# Substitutions in a minibinder against orotidine 5'-phosphate decarboxylase

The starting design was a 76-residue helical minibinder that sat with its second and third helices against orotidine 5'-phosphate decarboxylase from Syntrophomonas wolfei subsp. wolfei. All structures and binding outcomes described here were computed, not measured.

Target sequence: MQAQERIILALDVGSREQALALVKDLAPHVGAFKVGMQLFNSCGPSIVEEINQLGGRVFLDLKFHDIPNTVAAAGRVITRLNCFMFNVHAAGGREMMRQVVEEVKNEAKKLAVAAPLSLAVTVLTSISQEQLEEEIGVKGMKLKDLVVKWALMAKECGISGVVSSPQEIEAIRAACGPEFKIVTPGIRPAWSEKNDQKRITTPGQALQMGADFMVIGRPITQAANPVEAALKIIGELEE

Starting binder sequence: GDAELDAEMRRLARQGREIVRLLAGTNDGDDANFLLEGYKRAHENARTSEDKRRQLRHYRRVLREARAAYRRRLAA

Helix 2 supplied most of the interface. Its Phe34 lay against target Phe64, Ala74 and Val77, with Leu35 on target Pro45 and Val77, and Tyr39 also on Pro45. Binder Asp31 formed salt bridges with target Arg76 and Arg80, while binder Asn27 leaned on that same Arg76. Farther along, binder Arg41 and Asn45 met target Asn41 and Ser42, respectively.

From helix 3, Gln55 hydrogen-bonded to the backbone of target Ser42, His58 bonded to target Ser46, and Arg61 paired with target Glu49. Binder Asp51 and Arg54 lay near like charges on the target, Glu17 and Arg16.

Each design below made one substitution in the reference, meaning the best design up to that point.

## Ala13Leu

Ala13Leu, in helix 1, was predicted to boost binding. Neither side chain made a lasting contact with the target. Elsewhere, binder Tyr39 gained a hydrogen bond to the backbone of target Ser46, while binder His58 lost its bond to that serine. The larger leucine may have adjusted the packing between the binder's helices, though the contacts did not establish a cause. This design became the reference.

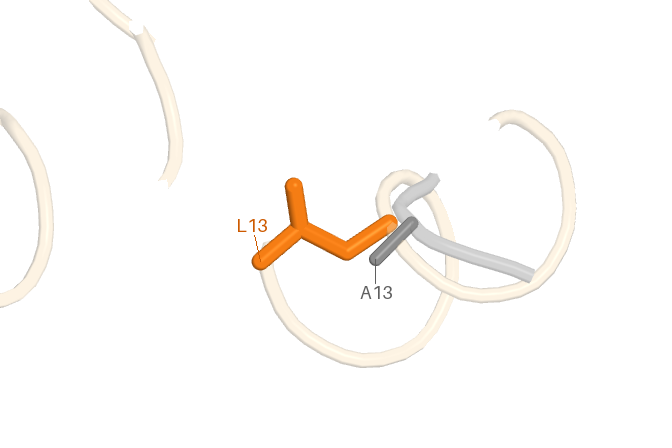
Ala13Leu, with the old side chain in gray and the new in orange; target residues, blue in close-ups, were too distant to draw here. Dashes in these pictures mark polar contacts in a single prediction; the text counts only contacts that most of the models share.

## Ala42Arg

With Ala42Arg in helix 2, predicted affinity was far lower. In the reference, Ala42 came close enough to target Asn41 for their backbones to hydrogen-bond, whereas the arginine design could not be placed reliably on the target. Such a close approach probably left no room for a long, charged side chain.

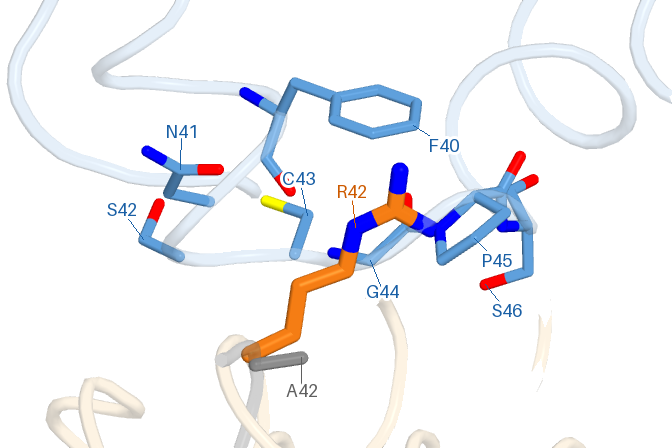
Ala42Arg superimposed on the reference pose, with target residues Phe40 through Ser46.

## Phe34Met

Phe34Met, also in helix 2, was predicted to diminish binding sharply. The phenylalanine had rested in the hydrophobic patch formed by target Phe64, Ala74 and Val77, and with methionine the binding arrangement became uncertain. Methionine is nonpolar too, so the patch seemed to depend on the breadth and rigidity of the ring.

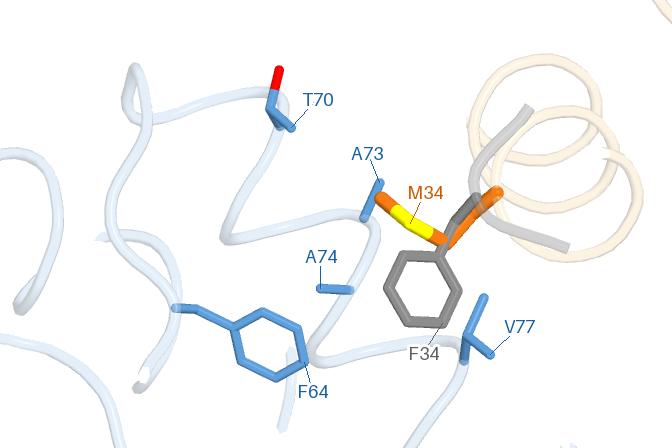
Phe34Met beside target Phe64, Thr70, Ala73, Ala74 and Val77.

## Arg61Trp

Predicted affinity hardly moved with Arg61Trp in helix 3. The salt bridge to target Glu49 disappeared, and tryptophan found no stable partner. Binder Phe34 picked up target Phe40 and Ile78, and binder Tyr39 reached target Gly44. Meanwhile, binder Ala42 lost its backbone bond to target Asn41, and binder Asn45 came off target Ser42. These gains and losses may have offset each other, and the substitution was not kept.

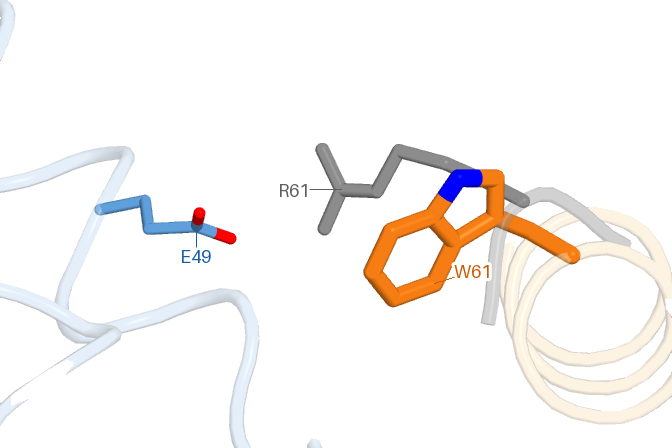
Arg61Trp and target Glu49.

## Asn27Gln

The helix 2 substitution Asn27Gln left predicted affinity about the same. Glutamine preserved the contact with target Arg76 and, being one methylene longer, also hydrogen-bonded to target Glu103. A polar bond of this kind may barely repay the cost of displacing water and ordering a flexible side chain.

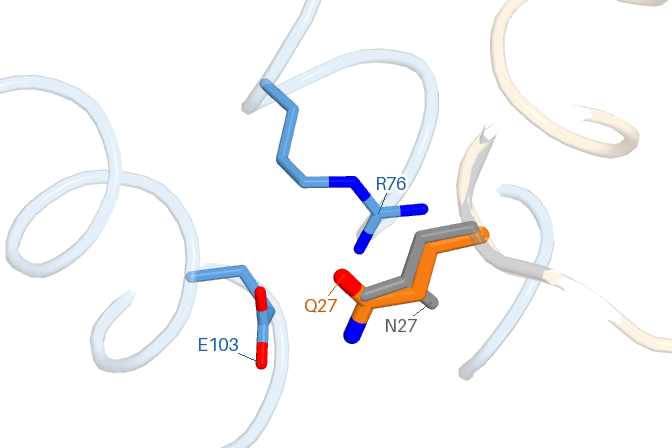
Asn27Gln with target Arg76 and Glu103.

## Asp30Trp

Predicted affinity was lower for Asp30Trp in helix 2. The aspartate had only grazed target Asn69, Ala73 and Arg76, while tryptophan settled against Asn69. Removing a negative charge near Arg76, or leaving much of a large ring exposed, could have outweighed that new contact.

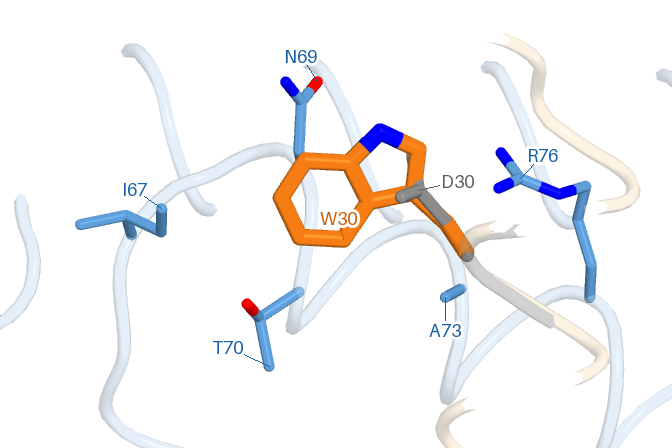
Asp30Trp among target Ile67, Asn69, Thr70, Ala73 and Arg76.

## Leu35Phe

Leu35Phe gave a much lower predicted affinity. This helix 2 position retained its contacts with target Pro45 and Val77 and added Leu81, but its neighbors rearranged. Binder Asp31 lost its packing and salt bridge with target Arg76, and binder Asn45 lost a hydrogen bond to the backbone of target Asn41.

Binder Asp30 took up a salt bridge with Arg76 and touched target Ala73, and binder Phe34 reached target Phe40, without making up the difference. The bulkier ring probably pushed helix 2 into a less favorable position.

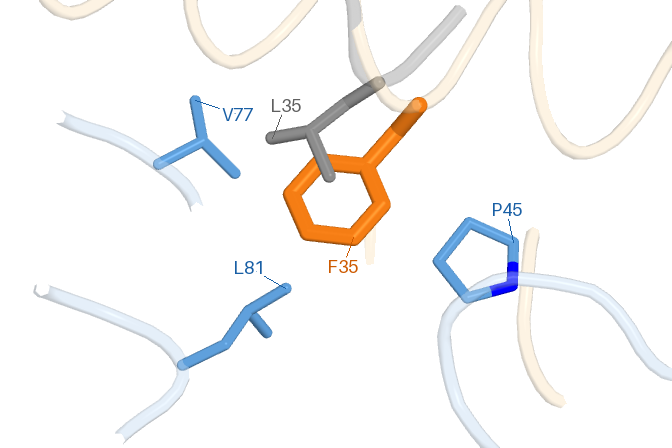
Leu35Phe with target Pro45, Val77 and Leu81.

## Arg41Glu

Reversing a helix 2 charge with Arg41Glu made little difference to predicted binding. Arginine had hydrogen-bonded to target Asn41, and glutamate simply rested against it. With a neutral amide as the partner, neither the charge nor that bond appeared essential.

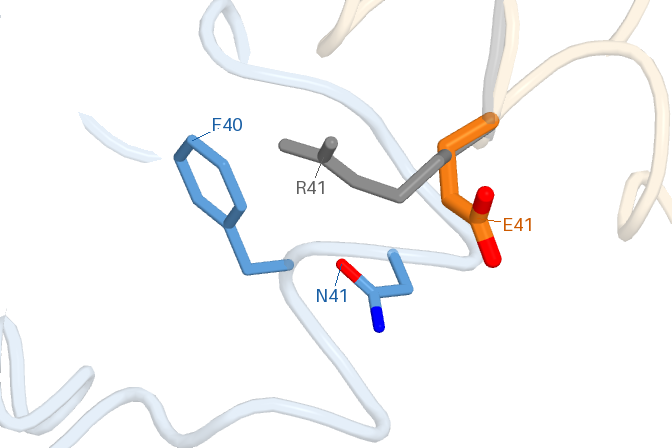
Arg41Glu next to target Phe40 and Asn41.

## Lys40Arg

The Lys40Arg design roughly matched the reference in predicted affinity. Although it was on helix 2, this position did not consistently engage the target with either residue. The swap also preserved the positive charge, so the target likely saw almost the same surface.

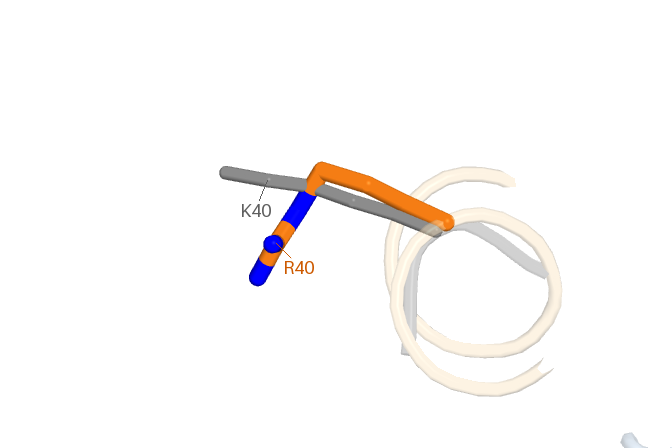
Lys40Arg, with no target residue near enough to show.

## Arg61Glu

Arg61Glu was predicted to leave binding essentially unchanged. It removed the helix 3 salt bridge with target Glu49 and formed no lasting contact in its place. An acid might have been expected to repel Glu49, but it perhaps had room to turn toward solvent.

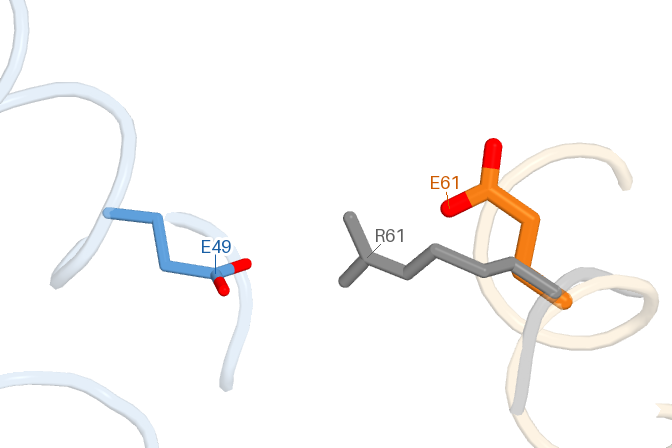
Arg61Glu shown with target Glu49.

## Arg61Gln

With Arg61Gln, predicted affinity also held level. The neutral amide gave up the pairing with target Glu49 and made no persistent contact. Aromatic, acidic and neutral polar replacements had now all been tolerated, suggesting that this salt bridge contributed little. The reference still carried only Ala13Leu.

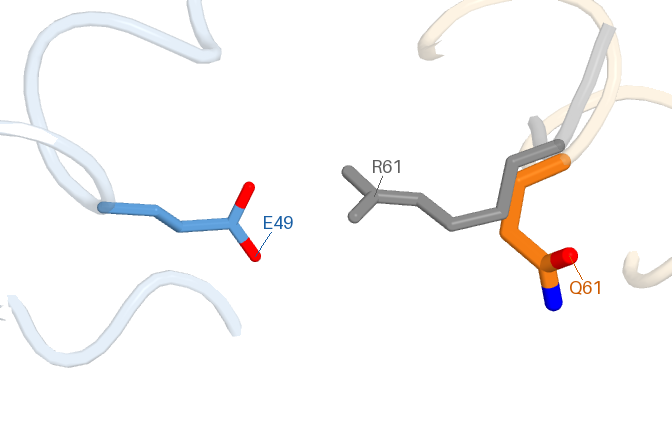
Arg61Gln in relation to target Glu49.

## His43Phe

With His43Phe in helix 2, predicted affinity was higher. Neither residue held a direct contact with the target, but binder Phe34 extended its packing to target Phe40 and Ile78, and binder Tyr39 added target Gly44. The binder's loop residue Arg47 lost its hydrogen bond to the backbone of target Gly14, and binder Arg61 parted from target Glu49.

Phenylalanine may have helped seat helix 2 through packing within the binder. However, the same added contacts had accompanied Arg61Trp, with different losses and no net benefit, so they were at most a partial explanation. Ala13Leu + His43Phe became the reference.

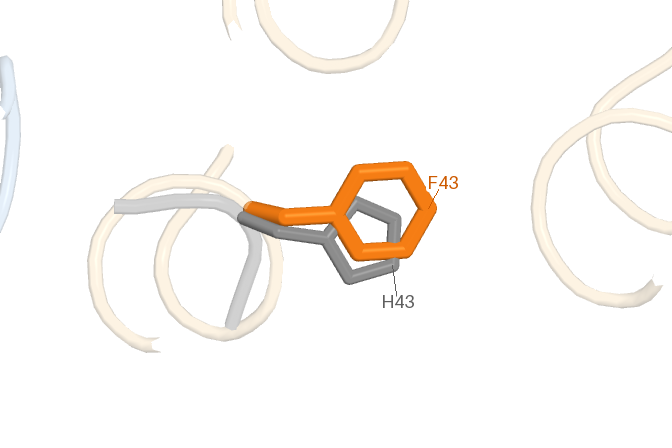
His43Phe, with no target residue within drawing range.

## Asp31Glu

Asp31Glu had no appreciable effect on predicted affinity. The longer acid on helix 2 maintained the salt bridges with target Arg76 and Arg80. It still lay against target Arg76 and Val77, trading its packing on Arg80 for Ala73. This basic patch apparently accepted a carboxylate at either length.

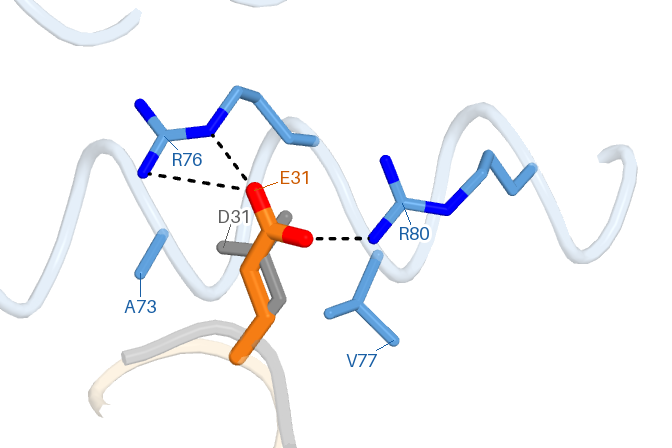
Asp31Glu with target Ala73, Arg76, Val77 and Arg80.

## Gln55Phe

In helix 3, Gln55Phe was predicted to diminish binding greatly. In the current reference, glutamine hydrogen-bonded to the backbone of target Cys43, whereas phenylalanine could only press against that residue. Binder Phe34 also lost target Phe40 and Ile78, and binder Asn27 lost a hydrogen bond to target Arg76, although the salt bridge from binder Arg61 to target Glu49 returned. The ring likely left a backbone polar group unsatisfied and disturbed the wider fit.

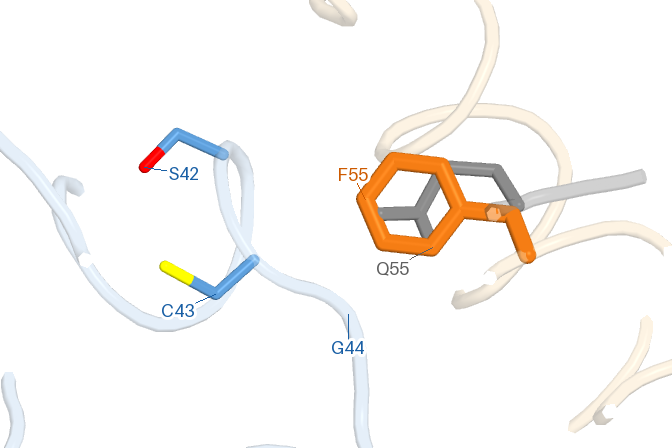
Gln55Phe beside target Ser42, Cys43 and Gly44.

## Asn45Ser

Asn45Ser, near the end of helix 2, kept predicted affinity close to that of the reference. Asparagine had hydrogen-bonded to the backbone of target Asn41, while the shorter serine only brushed target Asn41 and Ser42. That bond seemed to add little, perhaps because water could take its place.

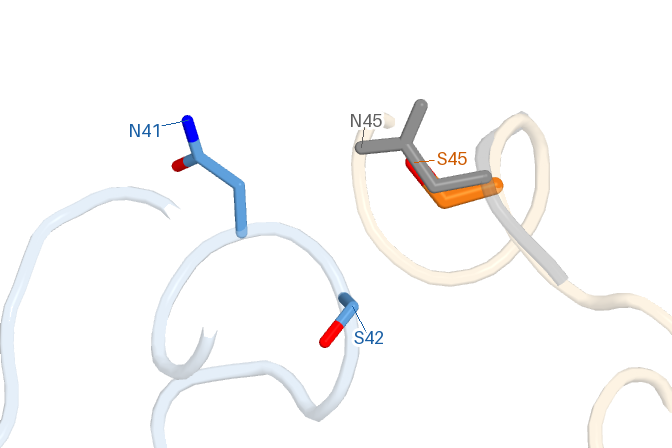
Asn45Ser with target Asn41 and Ser42.

## Ala42Thr

For Ala42Thr, predicted affinity was far lower. In place of alanine's backbone-to-backbone bond with target Asn41, threonine hydrogen-bonded to the backbones of target Asn41 and Gly44 and packed against Cys43 and Gly44. Yet binder Phe34 lost target Phe40 and Ile78, and binder Tyr39 lost target Gly44. Together with Ala42Arg, this suggested a space so tight that even a small branched residue could shift helix 2.

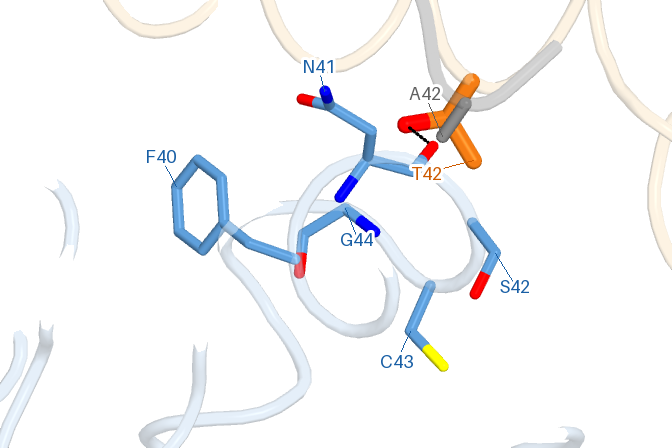
Ala42Thr among target Phe40, Asn41, Ser42, Cys43 and Gly44.

## Asn27Tyr

Asn27Tyr was predicted to diminish binding. In the reference, this helix 2 asparagine both touched target Arg76 and hydrogen-bonded to it. Tyrosine kept the contact but lost the bond, and reached across to lie against target Glu103 and hydrogen-bond there. Binder Asp31 also stopped packing against target Arg80. Since glutamine had bonded to Glu103 without penalty, the cost more likely came from fitting a large ring beside the target's arginines.

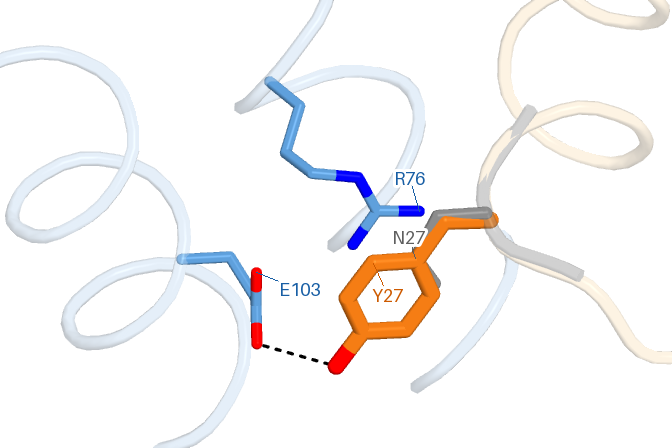
Asn27Tyr beside target Arg76 and Glu103.

## Asn27His

With Asn27His, predicted binding stayed about where it was. Histidine rested against target Arg76 without the hydrogen bond that asparagine had made. That bond therefore looked dispensable, consistent with size having been the difficulty for tyrosine. The reference kept its asparagine.

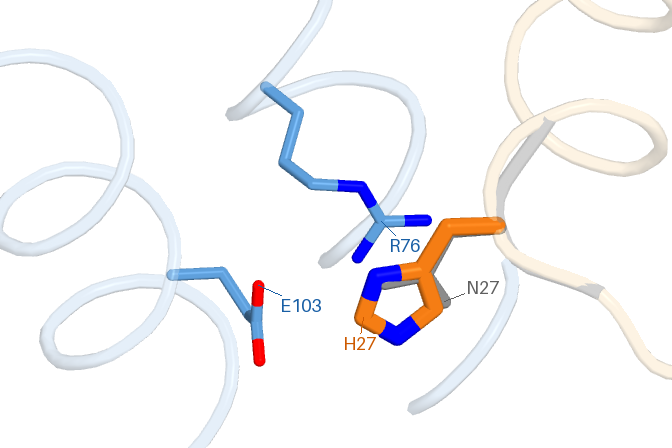
Asn27His shown with target Arg76 and Glu103.

## The final design

The best design overall was Ala13Leu + His43Phe. Its predicted affinity was far higher than that of the starting design, and its interface was modelled with confidence.

Final binder sequence: GDAELDAEMRRLLRQGREIVRLLAGTNDGDDANFLLEGYKRAFENARTSEDKRRQLRHYRRVLREARAAYRRRLAA

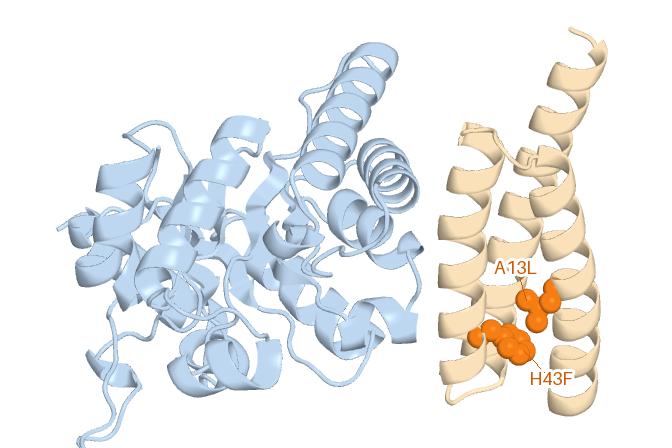
The whole final complex, with the target in pale blue, the binder in pale orange and the side chains from Ala13Leu + His43Phe as orange spheres.

## What this target wants from a binder

The predictions favored a helix lying closely along the target's hydrophobic patch. Binder Phe34 supplied an aromatic ring against target Phe40, Phe64, Ala74, Val77 and Ile78, and methionine was a poor replacement. Beside it, leucine suited position 35 far better than phenylalanine on target Pro45 and Val77. Binder position 42 needed to stay as small as alanine, and position 55 favored a glutamine able to hydrogen-bond to the target backbone.

Either acid at binder position 31 paired with target Arg76 and Arg80. Binder Tyr39 and His58 engaged the surface around target Ser46, though neither was varied. Binder positions 40, 41, 45 and 61 tolerated every replacement tried, and position 27 accepted asparagine, glutamine or histidine.

Both predicted gains came from hydrophobic residues with no lasting target contact, binder Leu13 and Phe43, possibly through packing within the binder. The substitutions to avoid were those that enlarged position 42 or put large aromatic side chains at binder positions 27, 30, 35 or 55. Several of these made new local contacts and still lowered predicted affinity.